Target, a UPF0033 domain-containing protein from unclassified Candidatus Rokubacteria: MDSPHQVLDCRDELCPGPVIKVAKTLKTLGLNQVLEVHATDPGVVPDMEALAKQTGQQILEVVQEPDRTRILIRRLR

Starting antibody Fv, with the heavy chain (HC) and light chain (LC) each numbered sequentially: VH: EVQLVQSGAEVKKPGESLKISCKGSGYSLTNDFIGWVRQMPGKGLEWMGIIFVAINSARYSPSFQGQVTISADKSISTAYLQWSSLKASDTAMYYCARTDLENLSEDFDIWGQGTMVTVSS VL: DIQMTQSPSTLSASVGDRVTITCRASQSIDDDLAWYQQRPGKAPKLLIYKASTLHSGVPSRFSGSGSGTEFTLTISSLQPDDFATYYCQHWNSSSEPITFGQGTKVEIK

Folding the sequences together gives this model.
């Protein structure tokens, strides 16, 4: 399990709010650094998968928890 | 040359529907966020909403929520702004603008030329 | 919600003048601020992003400064093409959508 370089809280935000925040935050990371995203929108996983695919990033892990979804994304580009 | 090309000017009557377009020329919009901005005659810029084209997912300014529809068709590199029933107060210039995920930009670096919409009896 | 207030609303100046335009945010926005120029009848054009970074192709007479809540756009020596309206813009996806200032019109004196 890779430890996150940064944790980003997107809970209570609806699409495409989390996508915008993640795209901006990835800009602040170095290559191969990991962002952990916390979200509650049920559409967040497909949104992050699309973002990662379109921008060449890597989804490392998706964890469904009772009160949130956690998504780990590695910056590759 | 990378451009956003908007559909032509429109003259409409109140109550009519309208869908205007914003197409990427010389590149694909798929990785972009496309924002829509209204400028009423003699007034400033008002952000209406933004769409992530890859997933057709839009977010609206509170002032425009429920007033317009923002959508996209990534297969033809095009974003849309749509009214179901125009009002005279919709008379304005409408711009599309993009921000670039490749640079993870926070700003609109390319703007369309604008679409003038005139709604009058 | 974050409000962007520009001053002055209108400014009269002559070619060669140094022009300074101010934008205030109601809350700290760090350096997440852009400046746009709109000439009459034309689309807006990005000048500066991240408060102080000059966009590609923008003349060096334009500069931006500030962080937090107070920002300035400076034109060191006004040229004929610079008579336009200038907008500051904040984009922060955490709590507020995109917000433009009300604009500053730079007119010929």
């Amino acid at each position: 399990m890779d430890s996150p370089h940064q944790v980003l809280d997107c809970r209570d935000e609806l699409c495409p709010g989390p996508v915008i925040k993640v795209a901006k935050t990835l800009k602040t990371l170095g290559l191969n650094q990991v962002l952990e995203v916390h979200a509650t929108d049920p559409g967040v996983v497909p949104d992050m998968e699309a973002l990662a695919k379109q921008t060449g990033q890597q989804i490392l892990e998706v964890v469904q928890e009772p009160d949130r979804t956690r998504i780990l994304i590695r910056r590759l580009r | 040359e990378v451009q956003l090309v908007q559909s032509g000017a429109e003259v409409k009557k109140p109550g009519e529907s309208l869908k205007i377009s914003c197409k990427g020329s010389g590149y694909s919009l798929t990785n972009d966020f496309i924002g829509w901005v209204r400028q009423m005659p003699g007034k400033g810029l008002e952000w209406m909403g933004i769409i992530f084209v890859a997933i057709n997912s839009a977010r609206y300014s509170p002032s425009f929520q429920g007033q317009v529809t923002i959508s996209a068709d990534k297969s033809i590199s095009t974003a849309y702004l749509q009214w179901s029933s125009l009002k005279a107060s919709d008379t304005a210039m409408y711009y599309c603008a993009r921000t670039d995920l490749e640079n993870l930009s926070e700003d609109f670096d390319i703007w369309g030329q604008g679409t003038m919409v005139t709604v009058s009896s | 919600d974050i409000q962007m207030t520009q001053s002055p609303s209108t400014l009269s100046a002559s070619v060669g003048d140094r022009v300074t335009i101010t934008c205030r945010a109601s809350q700290s926005i760090d350096d997440d601020l852009a400046w746009y120029q709109q000439r009459p009848g034309k689309a807006p054009k990005l000048l500066i992003y991240k408060a102080s970074t000059l966009h590609s192709g923008v003349p060096s007479r334009f500069s931006g400064s500030g962080s937090g809540t107070e920002f300035t756009l400076t034109i060191s020596s006004l040229q004929p093409d610079d008579f336009a309206t200038y907008y500051c813009q904040h984009w922060n996806s955490s709590s507020e959508p995109i917000t433009f200032g009300q604009g500053t019109k730079v007119e010929i004196k």

Every structure and effect on binding here was a computational prediction, and none was measured.

## Design 1: HC 55 and LC 93

With I to T at HC position 55 and S to W at LC position 93, predicted association was strongly favored over the starting design. HC T55 kept isoleucine's contact with target D47 and added a hydrogen bond, as a hydroxyl can beside a carboxylate. LC W93 lay against target G17 and I20, whereas serine had only skimmed the surface. Either swap could have driven the gain, and this design became the current lead.

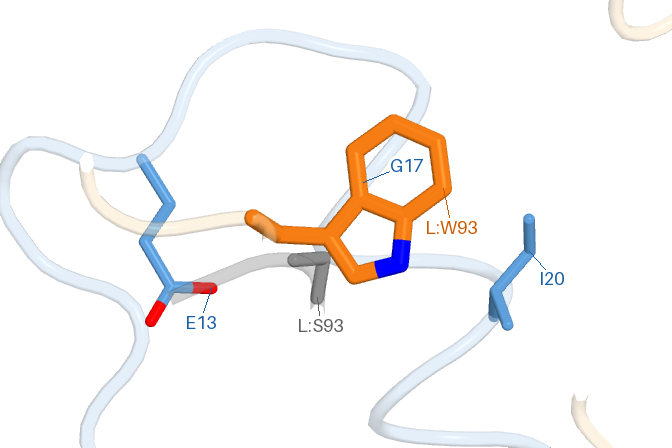
S to W at LC position 93 near target E13, G17 and I20, with the old binder laid onto the new pose, the old side chain gray, the new one orange and target residues blue. Throughout, dashed lines are the polar contacts of just the one model drawn; the text goes by what most predictions agree on, which may be fewer bonds.

## Design 2: HC 57 and 101

The variant with S to Y at HC position 57 and L to T at HC position 101 was predicted to lower affinity sharply. HC Y57 reached target C15 and G43 and hydrogen-bonded to D41. However, HC T101 gave up leucine's contacts with target L51, Q54 and T55. Losing that nonpolar cover may have outweighed anything tyrosine added, and neither swap was kept.

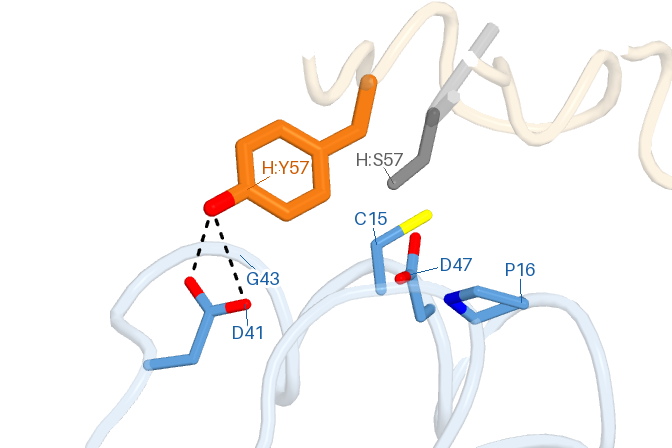
S to Y at HC position 57, with target C15, P16, D41, G43 and D47.

## Design 3: HC 32 and LC 93

The binder with D to N at HC position 32 and W to D at LC position 93 was expected to bind more avidly than the current lead. HC 32 made no lasting target contact in either form. LC D93 surrendered tryptophan's contacts and sat loosely near target K21 and K24, where a negative charge may be welcome. HC E102 also gained contact with target T55. The tryptophan thus appeared dispensable, and both swaps were carried forward.

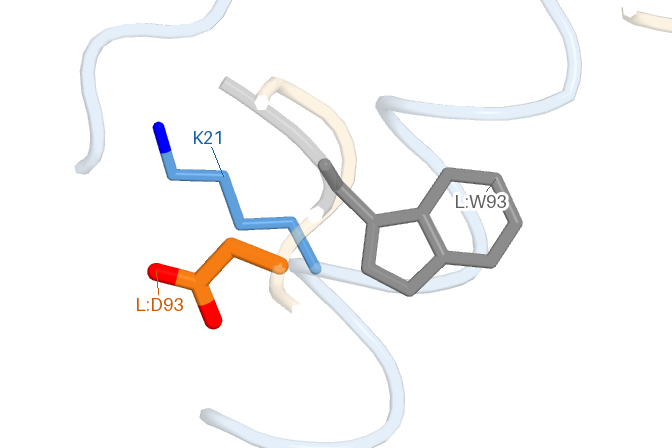
W to D at LC position 93 near target K21, with the old binder laid onto the new pose.

## Design 4: HC 52 and 101

Given F to M at HC position 52 and L to W at HC position 101, binding was expected to diminish. HC M52 still met target P16, V19, D47 and A50. HC W101 kept target L51 but traded T55 for A50 and Q54. Elsewhere, HC T55 lost target P46 and HC E102 lost target T55. The bulky ring may have unsettled its surroundings, though methionine could share the cost. The lead stood.

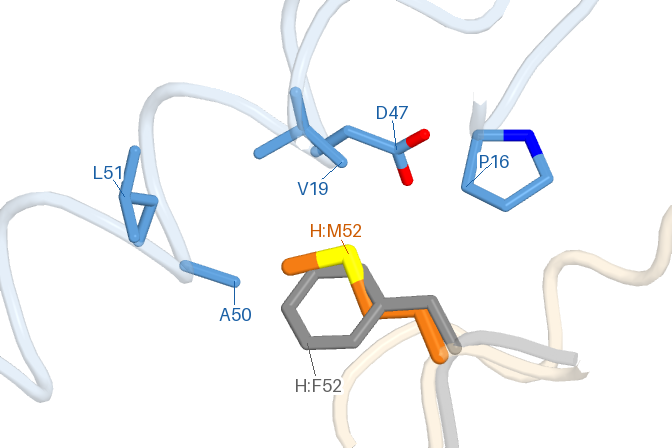
F to M at HC position 52, with target P16, V19, D47, A50 and L51.

## Design 5: HC 52 and 57

For the binder carrying F to M at HC position 52 and S to F at HC position 57, modelled association was strongly disfavored relative to the current lead. This time HC M52 lost target P16 and V19, while HC F57 rested on target C15. HC R59 gained contacts, but HC T55, L101 and L104 each lost some. The pair seemed to loosen the fit across the site and was dropped.

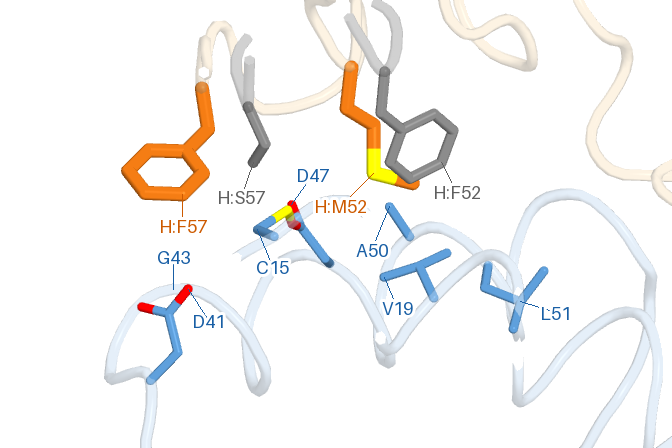
F to M at HC position 52 and S to F at HC position 57, with target residues including C15, V19, D47 and A50.

## Design 6: HC 54 and LC 91

Swapping A to W at HC position 54 and W to L at LC position 91 was predicted to weaken affinity greatly. Despite its size, HC W54 only grazed target K53. LC L91 retained target I20 but lost K24, whose long side chain can lie along an aromatic ring. LC D93 also came near the like-charged target E13. Lost contact and repulsion were both plausible costs, and the lead was unchanged.

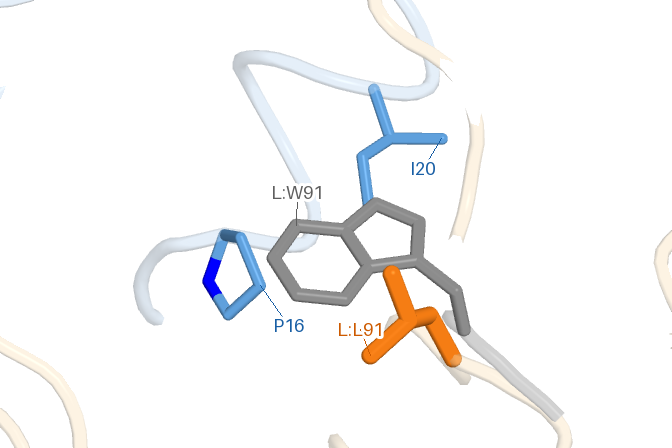
W to L at LC position 91 near target P16 and I20, with the old binder laid onto the new pose.

## Design 7: HC 30 and 33

The binder with T to S at HC position 30 and F to I at HC position 33 was expected to bind about as avidly as the current lead. HC 30 stayed at the fringe of target Q54. HC I33 held target P16 and I20 but released V19, which HC L101 picked up while losing target T55. Another hydrophobic side chain therefore seemed tolerable at HC 33, but neither swap was adopted.

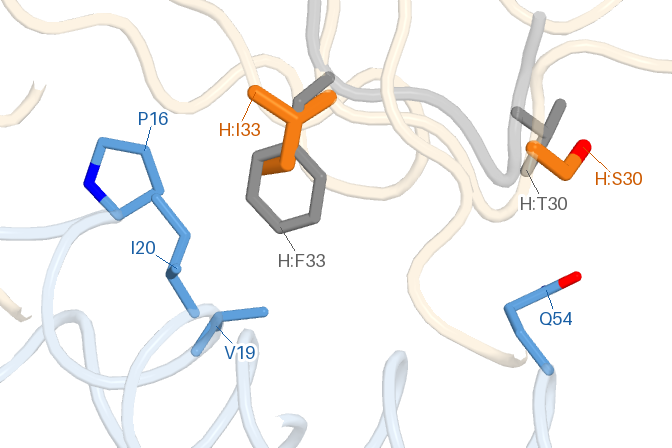
F to I at HC position 33 and T to S at HC position 30, with target P16, V19, I20 and Q54.

## Design 8: HC 52 and 59

Given F to V at HC position 52 and R to M at HC position 59, computed binding was diminished. The short HC V52 reached only target P16, leaving V19, D47 and A50. HC M59 also settled on target P16, and HC L104 gained contacts, but HC E102 lost its backbone hydrogen bond to target K27. The gains probably could not replace the phenyl ring's broad coverage, and the lead stayed.

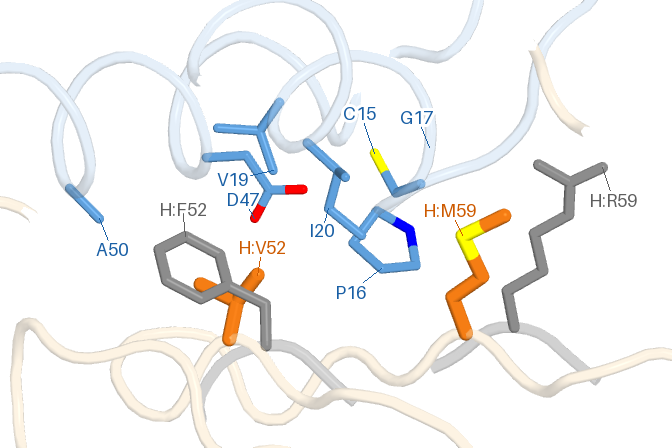
F to V at HC position 52 and R to M at HC position 59, with target residues including P16, V19, D47 and A50.

## Design 9: HC 50, HC 59 and LC 92

With I to V at HC position 50, R to Y at HC position 59 and N to S at LC position 92, predicted association was heavily disfavored against the current lead. HC 50 remained marginal and LC 92 stayed clear of the target. HC Y59 pressed against target C15 and P16, which arginine had only brushed, and hydrogen-bonded to D47. Meanwhile HC F52 lost target P16 and V19, suggesting that tyrosine displaced a more useful neighbor. All were discarded.

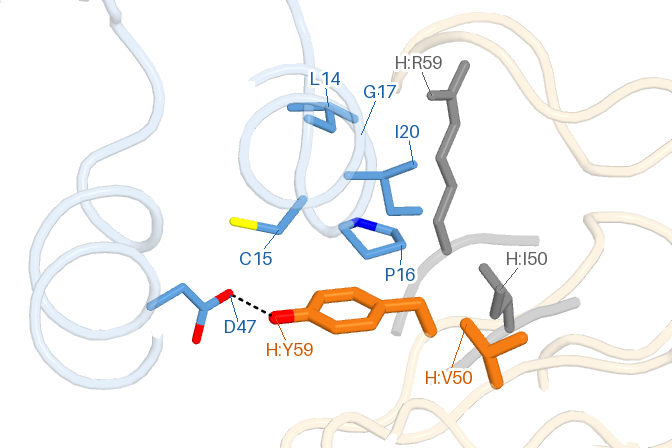
R to Y at HC position 59 and I to V at HC position 50, with target residues including C15, P16, I20 and D47.

## Design 10: HC 31 and 57

The variant with N to Y at HC position 31 and S to K at HC position 57 was predicted to be affinity-lowering. HC Y31 kept target Q54 and added A50. Where serine had made only glancing contact, HC K57 met target C15, hydrogen-bonded to the G43 backbone and formed a salt bridge with D47. These apparently favorable contacts did not explain the decline, and the lead was retained.

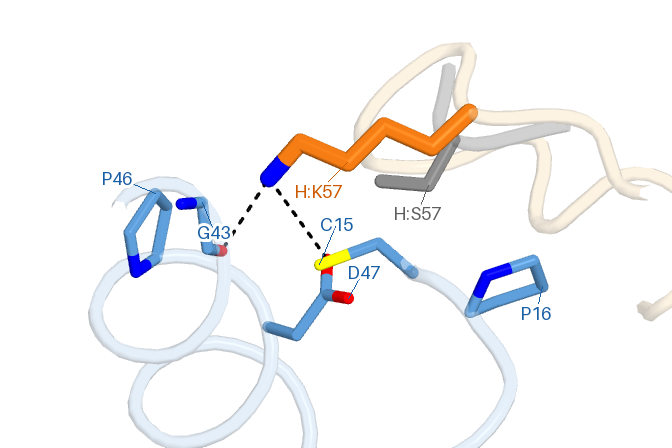
S to K at HC position 57, with target C15, P16, G43, P46 and D47.

## Design 11: HC 52 and 103

The binder with F to L at HC position 52 and N to E at HC position 103 was expected to bind far less avidly than the current lead. HC L52 kept target D47 but lost the nonpolar P16, V19 and A50. HC 103 hardly reached target K27 in either form. A new salt bridge from HC E106 to target K24 did not rescue the design, which was dropped. Hydrophobicity alone seemed insufficient at HC 52.

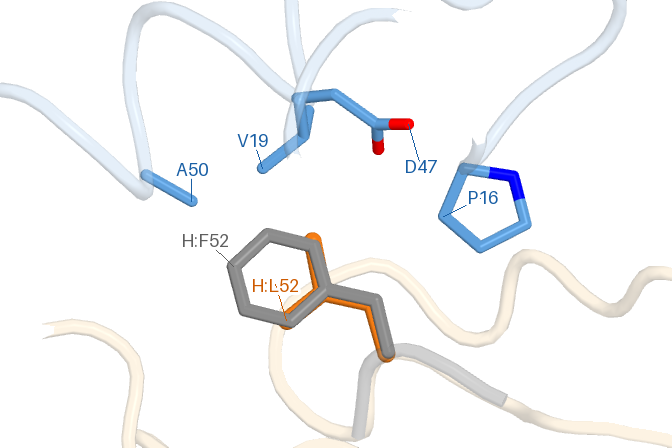
F to L at HC position 52, with target P16, V19, D47 and A50.

## Design 12: HC 30 and 33

Given T to I at HC position 30 and F to Y at HC position 33, binding was expected to fall steeply. HC I30 made firmer contact with target Q54, but HC Y33 lost target I20 and HC L101 lost target T55. LC K50 approached the like-charged target K24, though it had also done so in design 7 without a net penalty. Tyrosine's hydroxyl may have suited the nonpolar patch poorly. Neither swap was kept.

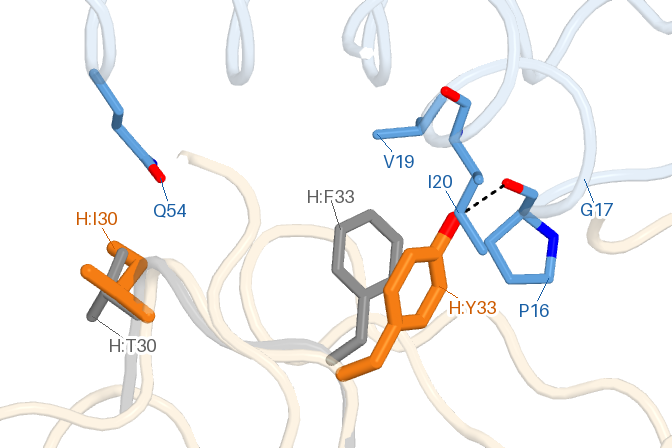
F to Y at HC position 33 and T to I at HC position 30, with target P16, G17, V19, I20 and Q54.

## Design 13: HC 31, 58 and 105

For the binder carrying N to S at HC position 31, A to K at HC position 58 and S to L at HC position 105, modelled association was favored over the current lead. HC S31 preserved the contact with target Q54, HC 58 stayed at the edge of target C15 and P16, and HC 105 had no stable partner on the target. HC T55 lost target P46. The contacts offered no clear reason for the gain, but all three swaps entered the lead.

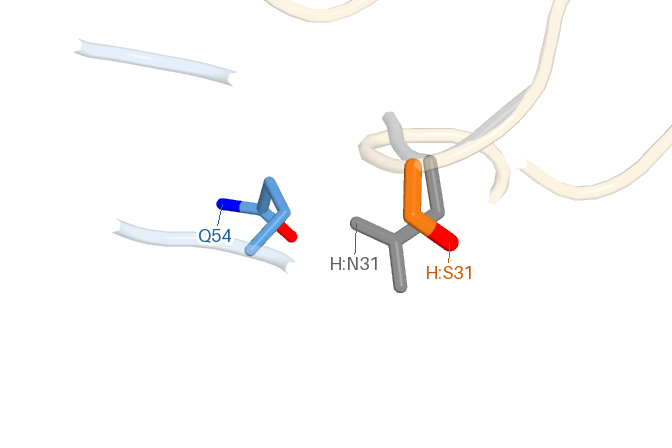
N to S at HC position 31, with target Q54.

## Design 14: HC 103 and LC 96

The variant with N to R at HC position 103 and E to T at LC position 96 was predicted to roughly preserve affinity. HC R103 came just within reach of target K27, while LC 96 remained off the interface. HC L104 gained a backbone hydrogen bond to target K27 and HC F52 lost target P16, changes that may have cancelled out. The lead was unchanged.

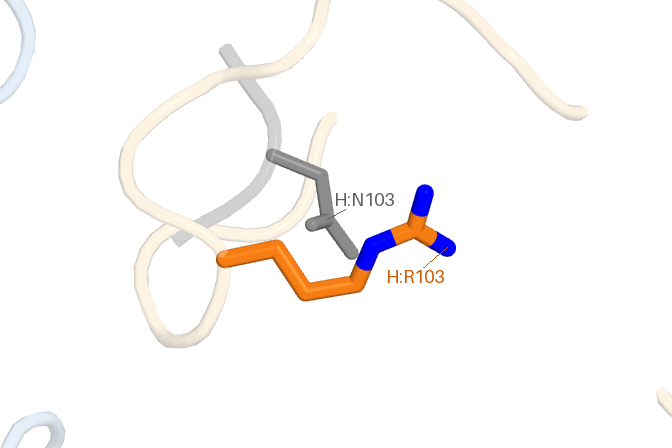
N to R at HC position 103, with no target residue close enough to draw.

## Design 15: HC 103 and LC 98

The binder with N to R at HC position 103 and I to V at LC position 98 was expected to bind less avidly than the current lead. Neither position engaged the target consistently, before or after. HC F52 again lost target P16, now without the extra hydrogen bond seen in design 14. The effect was presumably indirect, and the pair was set aside.

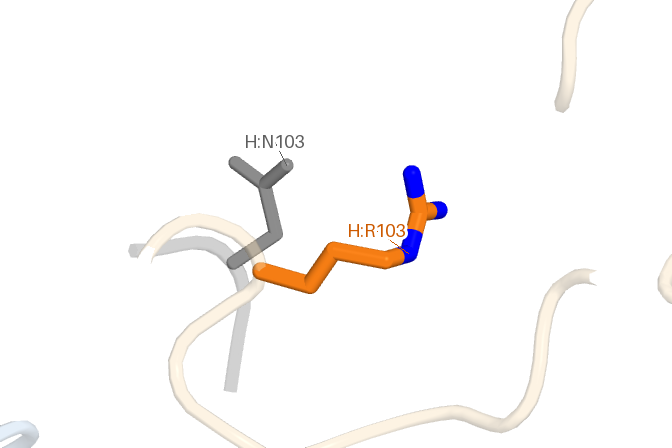
N to R at HC position 103, without any target residue near enough to show.

## Design 16: HC 57 and 101

Given S to R at HC position 57 and L to Y at HC position 101, computed binding was greatly diminished. In the current lead, HC S57 now nestled against target C15 and P16 and hydrogen-bonded to D47. Arginine formed salt bridges with target D41 and D47 but left P16, as did HC F52. HC Y101 exchanged target T55 for Q54. Charge pairing apparently could not offset the altered fit, and the lead stood.

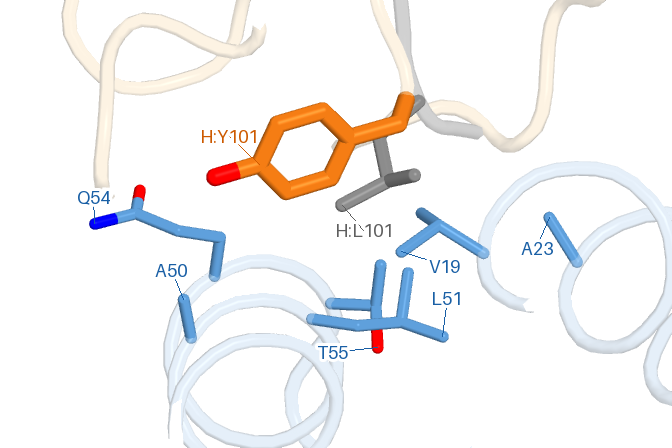
L to Y at HC position 101, with target residues including L51, Q54 and T55.

## Design 17: HC 31, 58 and 101

With S to G at HC position 31, K to N at HC position 58 and L to F at HC position 101, predicted association was strongly disfavored relative to the current lead. HC G31 largely let go of target Q54, and HC 58 remained peripheral. HC F101 kept target L51 but traded T55 for A23, while HC F52 lost target P16. These losses may have outweighed new backbone hydrogen bonds to target K24 and K27. The swaps were rejected.

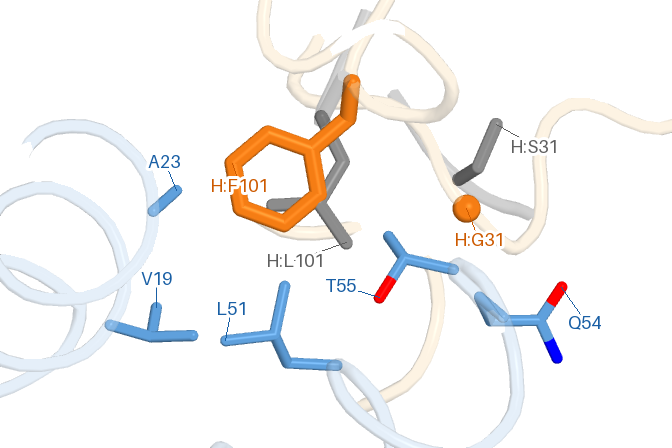
L to F at HC position 101 and S to G at HC position 31, with target V19, A23, L51, Q54 and T55.

## The final lead

Design 13 was the best overall, with far better predicted binding than the start and a confidently modelled interface. It differed from the start by HC S31, N32, T55, K58 and L105, and LC D93.

Final sequence: VH: EVQLVQSGAEVKKPGESLKISCKGSGYSLTSNFIGWVRQMPGKGLEWMGIIFVATNSKRYSPSFQGQVTISADKSISTAYLQWSSLKASDTAMYYCARTDLENLLEDFDIWGQGTMVTVSS VL: DIQMTQSPSTLSASVGDRVTITCRASQSIDDDLAWYQQRPGKAPKLLIYKASTLHSGVPSRFSGSGSGTEFTLTISSLQPDDFATYYCQHWNDSSEPITFGQGTKVEIK

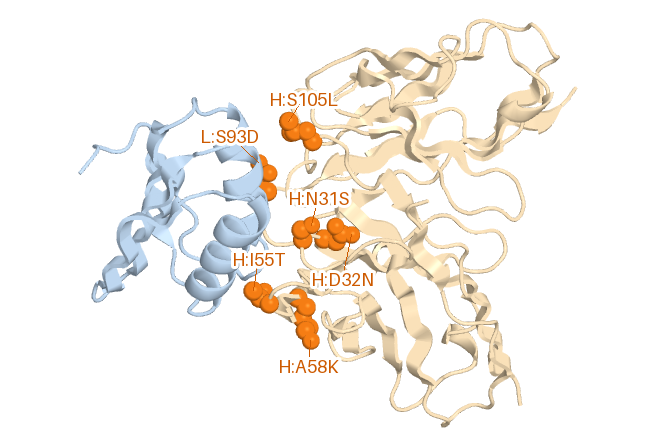
The final complex, with the target pale blue, the binder pale orange and side chains that differ from the start as orange spheres.

## What the predictions favored

The predictions favored a closely fitted nonpolar core, although swaps always came in groups, so each position's preference is an inference. HC F52 spanned target P16, V19, D47 and A50, and every design with M, V or L there fared worse. HC L101 covered target L51 and T55, and designs with threonine or an aromatic there all fell behind. Against target P16 and I20, HC 33 appeared to accept F or I more readily than Y. LC W91 also covered target I20 and seemed worth keeping.

Around that core, the predictions favored small hydroxyl side chains: HC T55 and S57 hydrogen-bonded to target D47, and HC S31 rested against target Q54. Acidic LC residues appeared to suit the target's lysines, with LC D32 forming a salt bridge to target K24, while HC E102 made a backbone hydrogen bond to target K27.

The changes to avoid, on these predictions, were large side chains at HC 57, replacement of HC F52 or L101, and new hydrogen bonds or salt bridges gained at the expense of the nonpolar core.